The target is a bacterial SnoaL-like domain-containing protein.

Target sequence: MTHELSLEERVKRMEDVEAIKQLKATYARHLDDGYNPEGIASLFTEDGLWLIKGVGGEAKGRAGIKHHCRNLKEGIAWGQHNISSPLVTLSADGKRADATFYLVCLLTMASSPQKPEQEAFVLAGKYSDKLVKVGEQWLFEEITGTIDQSSPWTEGWVKAPFVKESW

Starting minibinder sequence: GDEEAFRQAYRLLESDPEMREDAREYFRERGVDFDRYMRLLERVVRGEELSDDERRFLEEAGRTFQRLLWDNPQYRRFFAL

Computed backbone of the complex, before any changes:
């Protein structure tokens, strides 16, 4: 691979890396647009997986992903997903990629009968994603999230009960 | 994997009395032994080995805890990625 890349191939690989970063940014925008089910699901392959390590769960396929989004929308009144520090590794044939990101997310939780006042949380986490290029379009085969901490804004994360995991 | 889920569950339930009481009631309603769940989680966090039966129980109880988090909108922040 490294021995034989033409200038055109090098440019194409750089374009692919940038397209993947744009795809993840688009994902964050859909999350922050009321967990837009159609928008988020369209970013995955038909059988794509949306996973959360730890006590979280999984959503399988576009239908499962839309269902997951609708449930999150009920519980979360407002969110801002700040995704940063991308590391993207393309496969040798340029058809697959692994990507990692950090997340700092601000959340307002919806009120409920047991909690009539809204609560603000800060969530720190990581993504470890698998992507595939279908035609000229990159899609997520898998998004795997890890929550490093999820803390009330007023308490901070020192008292938060999470075990930090390395990559 | 599973070890990460067990450690995370233990720390959440250990540090949050309100969540712990919600989980106790949710487990009781479903016939799942919450006290056993907490004891086994603690053993996993301490690095102790569990029997196959104990691990199967822990996995089943873990799904019950995840369902509590999912069913209760105030805990959906754990799925907000």
């Amino acid at each position: 691979m490294t021995h034989e890349l033409s200038l055109e191939e090098r440019v194409k690989r750089m374009e692919d890396v940038e397209a993947i970063k744009q795809l993840k940014a688009t994902y964050a925008r859909h999350l922050d647009d009321g967990y837009n089910p159609e928008g988020i699901a369209s970013l995955f392959t038909e059988d794509g997986l949306w996973l959360i390590k730890g006590v979280g769960g999984e959503a399988k396929g576009r239908a499962g992903i839309k269902h997951h989004c609708r449930n999150l929308k009920e519980g979360i009144a407002w969110g801002q997903h700040n995704i940063s520090s991308p590391l993207v590794t393309l496969s040798a044939d340029g058809k697959r990629a692994d990507a990692t990101f950090y997340l700092v997310c601000l959340l307002t939780m919806a009120s409920s009968p047991q909690k009539p006042e809204q609560e603000a949380f800060v969530l720190a986490g990581k993504y470890s994603d698998k992507l595939v290029k279908v035609g000229e379009q990159w899609l997520f085969e898998e998004i795997t999230g890890t929550i490093d901490q999820s803390s009330p804004w007023t308490e901070g994360w020192v008292k938060a009960p999470f075990v930090k995991e390395s990559w | 994997g599973d070890e990460e889920a067990f450690r995370q569950a233990y720390r959440l339930l250990e540090s949050d009395p309100e969540m712990r009481e919600d989980a106790r009631e949710y487990f009781r309603e479903r016939g799942v032994d919450f006290d056993r769940y907490m004891r086994l989680l603690e053993r996993v966090v301490r690095g102790e080995e569990l029997s196959d039966d104990e691990r199967r129980f822990l996995e089943e109880a873990g799904r019950t805890f995840q369902r509590l988090l999912w069913d209760n909108p105030q805990y959906r922040r754990f799925f907000a990625l």

All structures and outcomes here were computed, and none was tested by experiment.

The first design put isoleucine in place of binder Pro73, a helix residue that only grazed target Gly75 and Met109. It was a better predicted binder and became the template. Ile73 rested against target Gly75, and its larger nonpolar side chain probably covered this spot more fully.

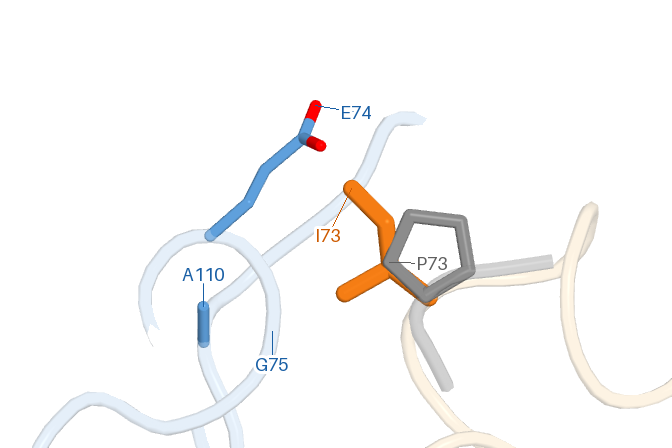
Isoleucine (orange) in place of binder Pro73 (gray), with target Glu74, Gly75 and Ala110 (blue). In every panel, a dashed line is a polar contact in that particular model; the text counts only contacts that most of the models share.

The next design had asparagine in place of Gln74, lysine in place of Arg76 and phenylalanine in place of Leu81. Gln74 had touched target Lys115, Arg76 had bonded to target Asn71 and Glu74, and the terminal Leu81 had sat among target Leu103, Tyr127 and Gly145 to Ile147. The model judged this design more likely to bind, and all three swaps entered the template. Asn74 kept its contact, while Lys76 gave up the salt bridge but added a hydrogen bond to target Asn71. Phe81 also reached target Ile52, Leu123 and Gly125, suggesting a better-filled pocket, though no swap could be credited alone.

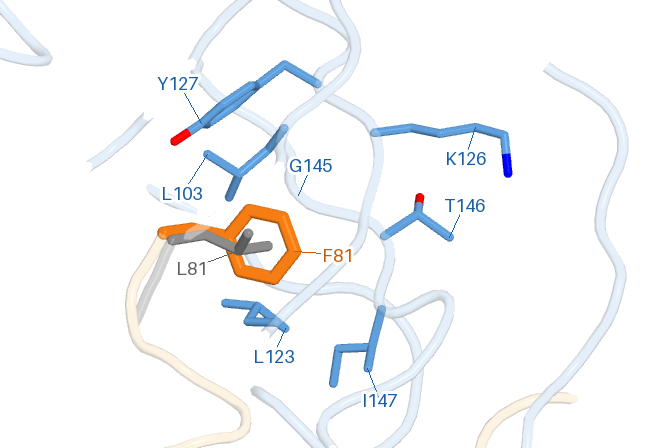
Phenylalanine in place of binder Leu81, with target Leu103, Leu123, Tyr127 and Ile147.

Tyrosine in place of Phe81 then added a hydroxyl to the ring in that pocket. The design was far inferior by the score. Tyr81 lost the backbone hydrogen bonds to target Tyr27 and Tyr127 and no longer met target Leu123. The largely nonpolar pocket seemed to accommodate the hydroxyl poorly.

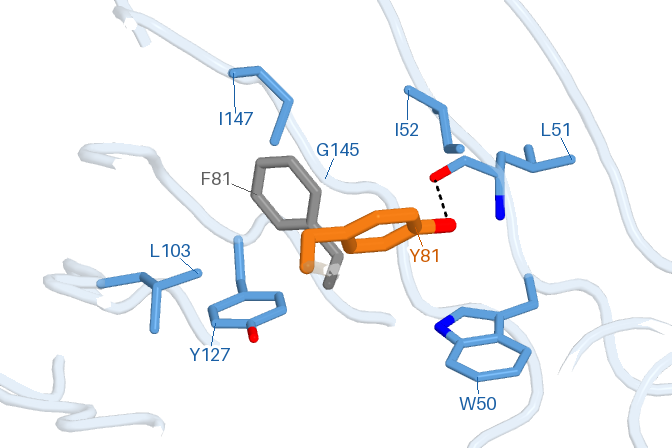
Tyrosine in place of binder Phe81, with target Trp50, Ile52, Leu103 and Tyr127.

Phenylalanine in place of Tyr37, which had no lasting target contact, came with leucine in place of Phe78, which lay against target Ile147 and Ser150. This design was predicted to bind better and became the template. Phe37 stayed off the interface and Leu78 kept only target Ile147, but binder Phe79 now reached that residue too. The smaller leucine may have let its neighbor settle, or Phe37 may have helped the fold.

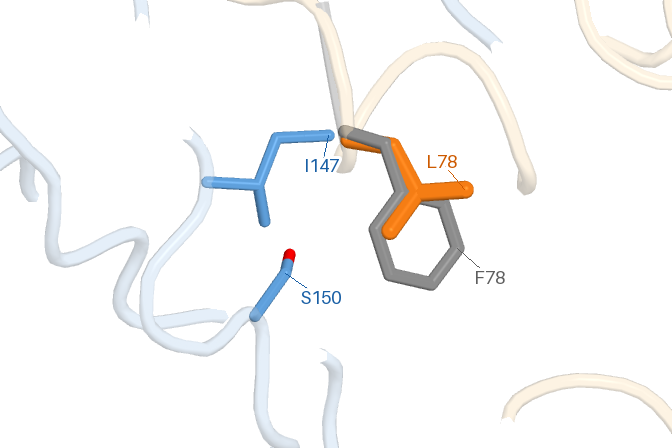
Leucine in place of binder Phe78, with target Ile147 and Ser150.

Another design combined leucine in place of Phe65, aspartate in place of Asn74 and lysine in place of Arg77. Phe65 had brushed target Val55, Asn74 had touched target Lys115 and Phe121, and Arg77 had lain on target Met109 and Phe121. It was a much poorer predicted binder. Lys77 preserved arginine's contacts, Leu65 made no steady ones, and Asp74 traded both partners for a hydrogen bond to target Ser112. That lost packing was one possible cause.

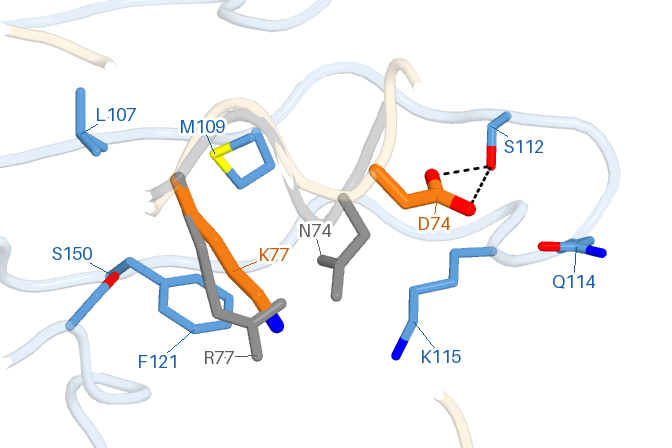
Lysine in place of binder Arg77 and aspartate in place of Asn74, with target Met109, Ser112, Lys115 and Phe121.

Arginine in place of Leu69 changed a helix residue that leaned on target Val55. By the model, binding became far less likely. The binder could not be placed with confidence, so its contacts were uncertain. A long, charged side chain presumably suited this nonpolar patch badly.

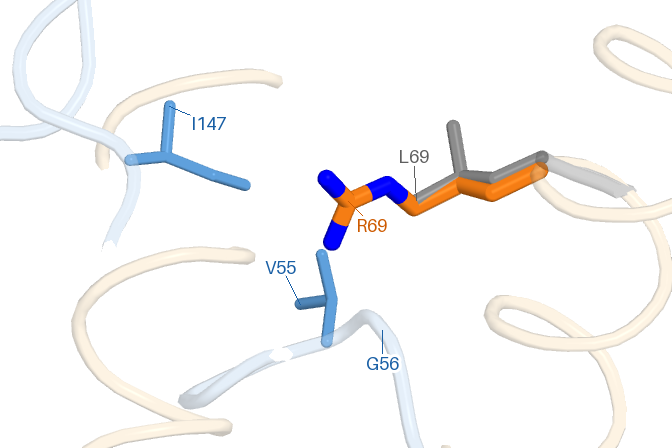
Arginine in place of binder Leu69, laid onto the earlier design's pose, with target Val55, Gly56 and Ile147.

Leucine in place of Trp70 removed a ring system that spanned target Ile52, His68, Asn71 and Leu72 and hydrogen-bonded to the backbone of target Gly56. The design was predicted to bind worse. Leu70 only skimmed target Asn71, apparently too small to bridge this surface, and its side chain offered no hydrogen bond donor.

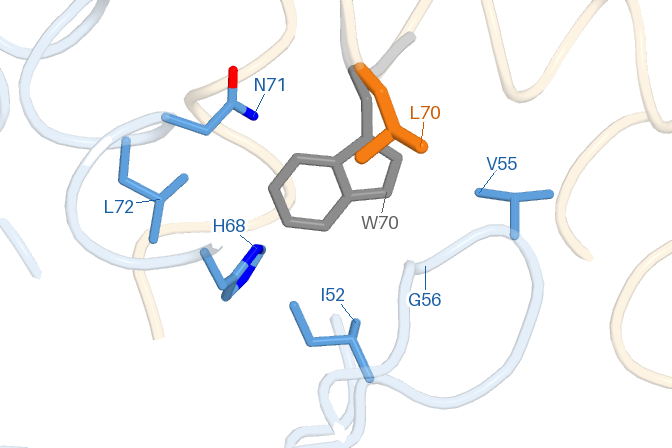
Leucine in place of binder Trp70, with target Ile52, Gly56, His68, Asn71 and Leu72.

Aspartate in place of Glu4 was paired with phenylalanine in place of Ala80. Glu4 had touched target Lys53 and the like-charged Glu165, while Ala80 had met target Leu107 and bonded through its backbone to target Tyr35 and His81. The pair proved far inferior by the score. Asp4 lost its packing but stayed near the negative charge. Phe80 kept the bonds and gained neighbors, including target Leu72 and Gly75, which binder Lys76 no longer touched. The ring may have crowded the site, though Asp4 could also have contributed.

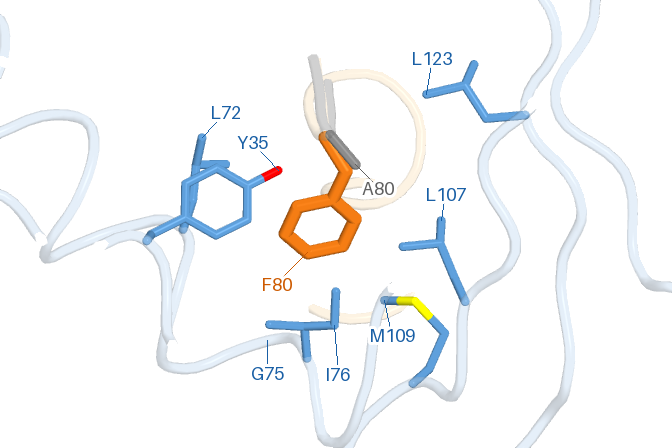
Phenylalanine in place of binder Ala80, with target Tyr35, Leu72, Gly75, Ile76 and Leu107.

Tyrosine in place of Phe81, the pocket residue between target Ile52, Leu103 and Tyr127, was next tried on the current template. It gave a much poorer predicted binder. This time Tyr81 hydrogen-bonded to the backbone of target Lys126 and Thr146 but lost target Ile52 and Gly125. Even with partners, the hydroxyl probably did not repay the cost of burying it and shifting the ring.

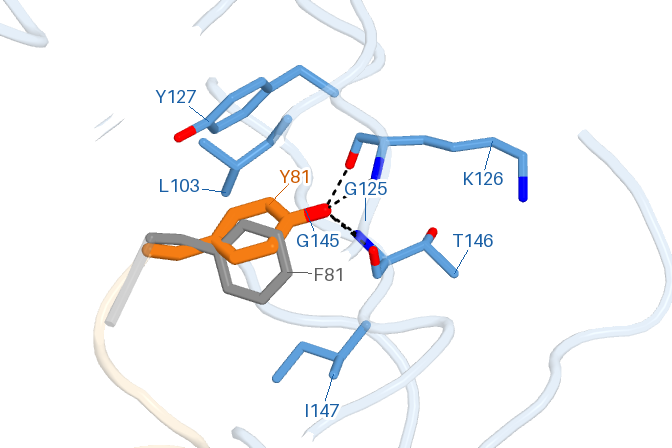
Tyrosine in place of binder Phe81, with target Leu103, Lys126, Tyr127 and Thr146.

Phenylalanine in place of Arg11 altered a first-helix contact with target Val163. The model found this design less likely to bind. Phe11 spread across target Pro161, Phe162 and Val163, but binder Gln8 lost its packing on target Val55 and binder Gln66 its hydrogen bond there. The new contacts may have come at the expense of the hold on that loop.

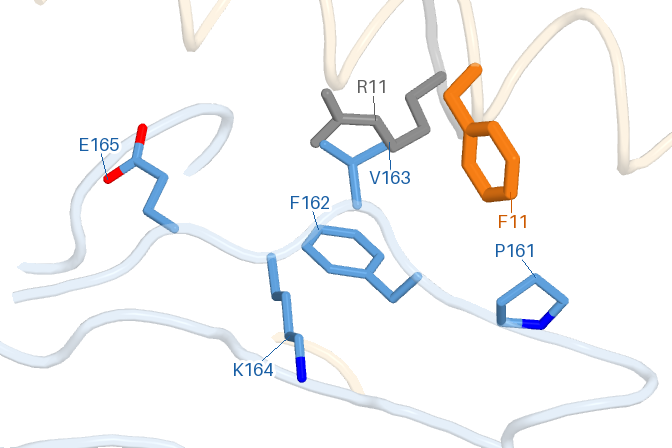
Phenylalanine in place of binder Arg11, with target Pro161, Phe162 and Val163.

A further design carried tyrosine in place of Ser15, glutamate in place of Gln66 and isoleucine in place of Phe79. Ser15 had no stable partner, Gln66 had bonded to the backbone of target Val55, and Phe79 had touched target Ile52, Val55, Gly56 and Ile147. It was predicted to bind far worse. Tyr15 reached target Pro161, Glu66 moved to target Gly56 and Gly57, and Ile79 lay against target Ile52, His68 and Leu72. Binder Gln8 also let go of target Val55, so a loosened grip there was a plausible shared cause.

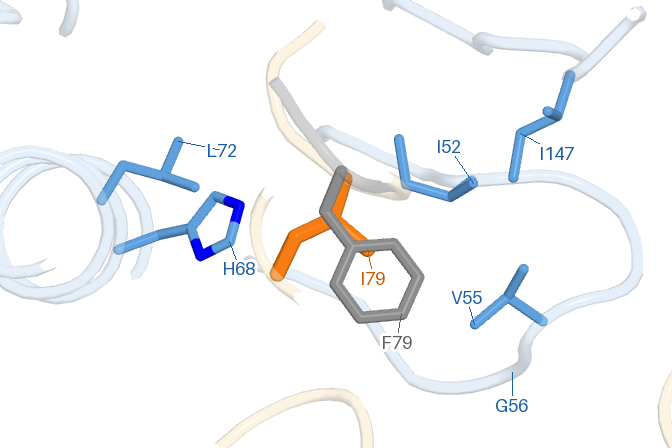
Isoleucine in place of binder Phe79, with target Ile52, Val55, His68, Leu72 and Ile147.

Leucine in place of Gln66, histidine in place of Asn74 and methionine in place of Phe81 were tried together. The old residues had contacted target Val55, the Lys115 and Phe121 patch, and the pocket, respectively. By the score, this design was far inferior. Leu66 lost the hydrogen bond, His74 gained one to target Glu119, and Met81 retained all of phenylalanine's neighbors. These contacts did not readily explain so large a drop, although flexible methionine may have filled the pocket less firmly.

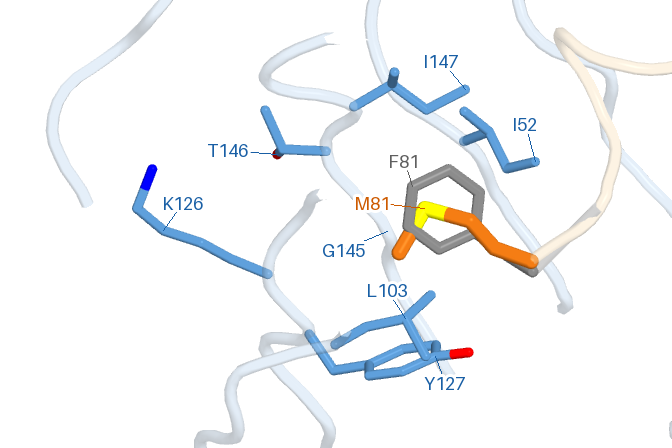
Methionine in place of binder Phe81, with target Ile52, Leu103, Tyr127 and Ile147.

Methionine in place of Gln8 accompanied two reversions, proline in place of Ile73 and leucine in place of Phe81. Gln8 had bonded to the backbone of target Val55, Ile73 had touched target Gly75 and Ala110, and Phe81 had occupied the pocket. The result was a much poorer predicted binder. Met8 lost the bond, Pro73 made only glancing contact, and Leu81 fell short of target Ile52, Leu123 and Gly125. All three losses may have mattered.

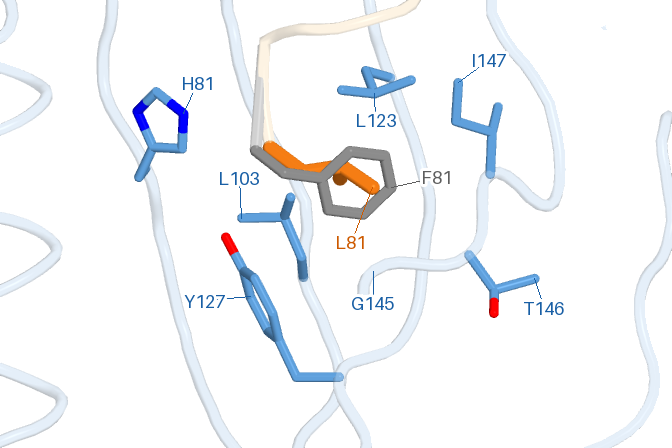
Leucine in place of binder Phe81, with target Leu103, Leu123, Tyr127 and Ile147.

Isoleucine in place of Leu12, a partner of target Val55, came with tryptophan in place of Ala80, beside target Leu107. This design was far less likely to bind, by the model, and no reliable binding arrangement emerged. As with phenylalanine, excess bulk at binder position 80 was a reasonable suspect, but neither large residue had been tested alone.

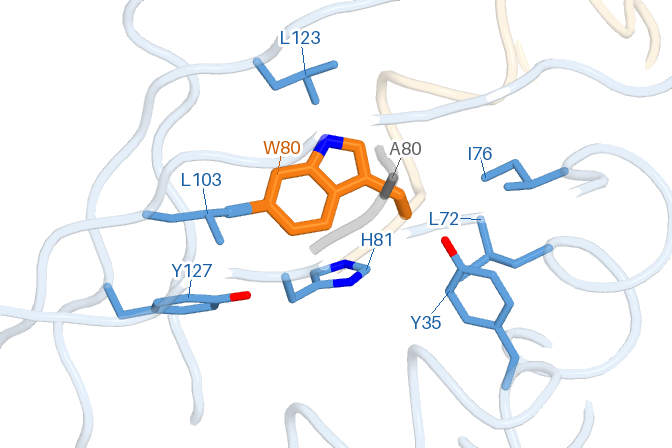
Tryptophan in place of binder Ala80, with target Tyr35, Leu72, Ile76 and His81.

Isoleucine in place of Asn74 put a nonpolar side chain where an amide had touched target Lys115 and Phe121. The design was inferior by the score. Ile74 kept both partners and added target Met109, while binder Phe79 lost target Ile147. The branched side chain may have nudged the binder's tail out of position.

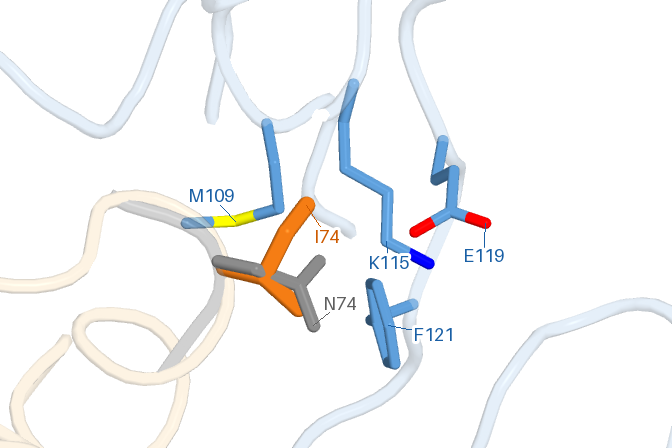
Isoleucine in place of binder Asn74, with target Met109, Lys115 and Phe121.

Proline in place of Arg11, which touched target Val163, was combined with phenylalanine in place of Leu78, which touched target Ile147. The model predicted worse binding. Pro11 met target Pro161 and Phe78 added target Ser150 and Phe162, but binder Trp70 and Lys76 each lost a hydrogen bond to the target backbone. Proline may have distorted the first helix, or the larger ring may have displaced its neighbors.

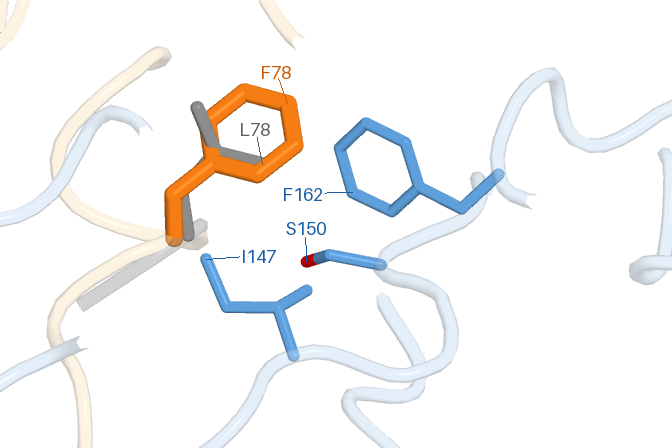
Phenylalanine in place of binder Leu78, with target Ile147, Ser150 and Phe162.

Valine in place of Ala5 came with glutamine in place of both Arg11 and Trp70. Ala5 had touched target Gly54, Arg11 target Val163, and Trp70 the broad surface around target His68. This was a poorer predicted binder. Val5 kept its contact, Gln11 scarcely reached the target, and Gln70 retained the hydrogen bond to target Gly56 but none of the packing. Together with the leucine result, this suggested that tryptophan's breadth mattered.

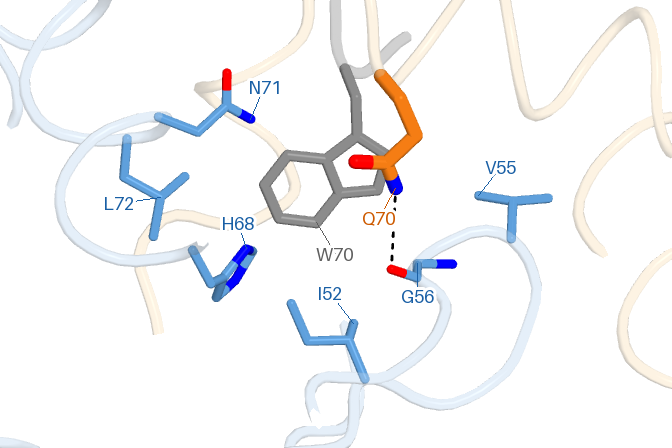
Glutamine in place of binder Trp70, with target Ile52, Gly56, His68, Asn71 and Leu72.

The best design overall was the fourth, carrying Phe37, Ile73, Asn74, Lys76, Leu78 and Phe81. It was a far better predicted binder than the starting design, with a confidently modelled interface.

Final sequence: GDEEAFRQAYRLLESDPEMREDAREYFRERGVDFDRFMRLLERVVRGEELSDDERRFLEEAGRTFQRLLWDNINYKRLFAF

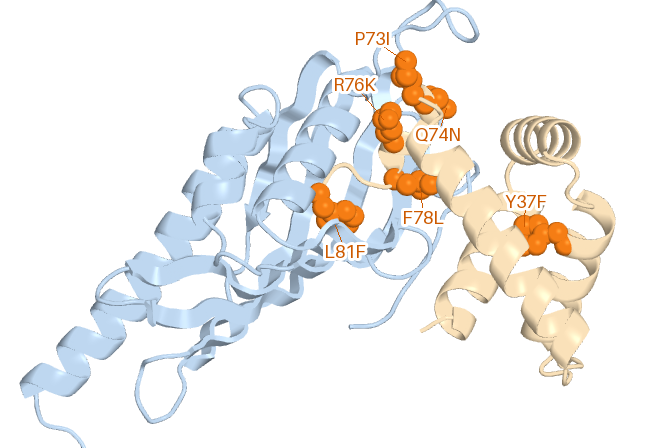
The final complex, with the target pale blue, the binder pale orange and side chains that differ from the start as orange spheres.

The predictions favored a binder whose tail placed phenylalanine at position 81 in the pocket lined by target Ile52, Leu103, Leu123, Tyr127 and Ile147, preceded by a small Ala80 with backbone bonds to target Tyr35 and His81. They favored broad Trp70 across target His68, Asn71 and Leu72, and nonpolar Ile73 against target Gly75. Around target Val55, the best design used nonpolar Leu12, Leu69 and Phe79, with the amides of Gln8 and Gln66 bonding to the target backbone. Its Asn74 and Arg77 covered target Phe121, Lys76 bonded to target Asn71, and Leu78 met target Ile147, though most of these choices were tested only in combination.

On the binder, the predictions argued against a hydroxyl at 81, arginine at 69, a smaller side chain at 70, phenylalanine at 11, isoleucine at 74 and, less certainly, bulk at 80. Extra contacts at one position often failed to improve predicted binding when established contacts slipped elsewhere.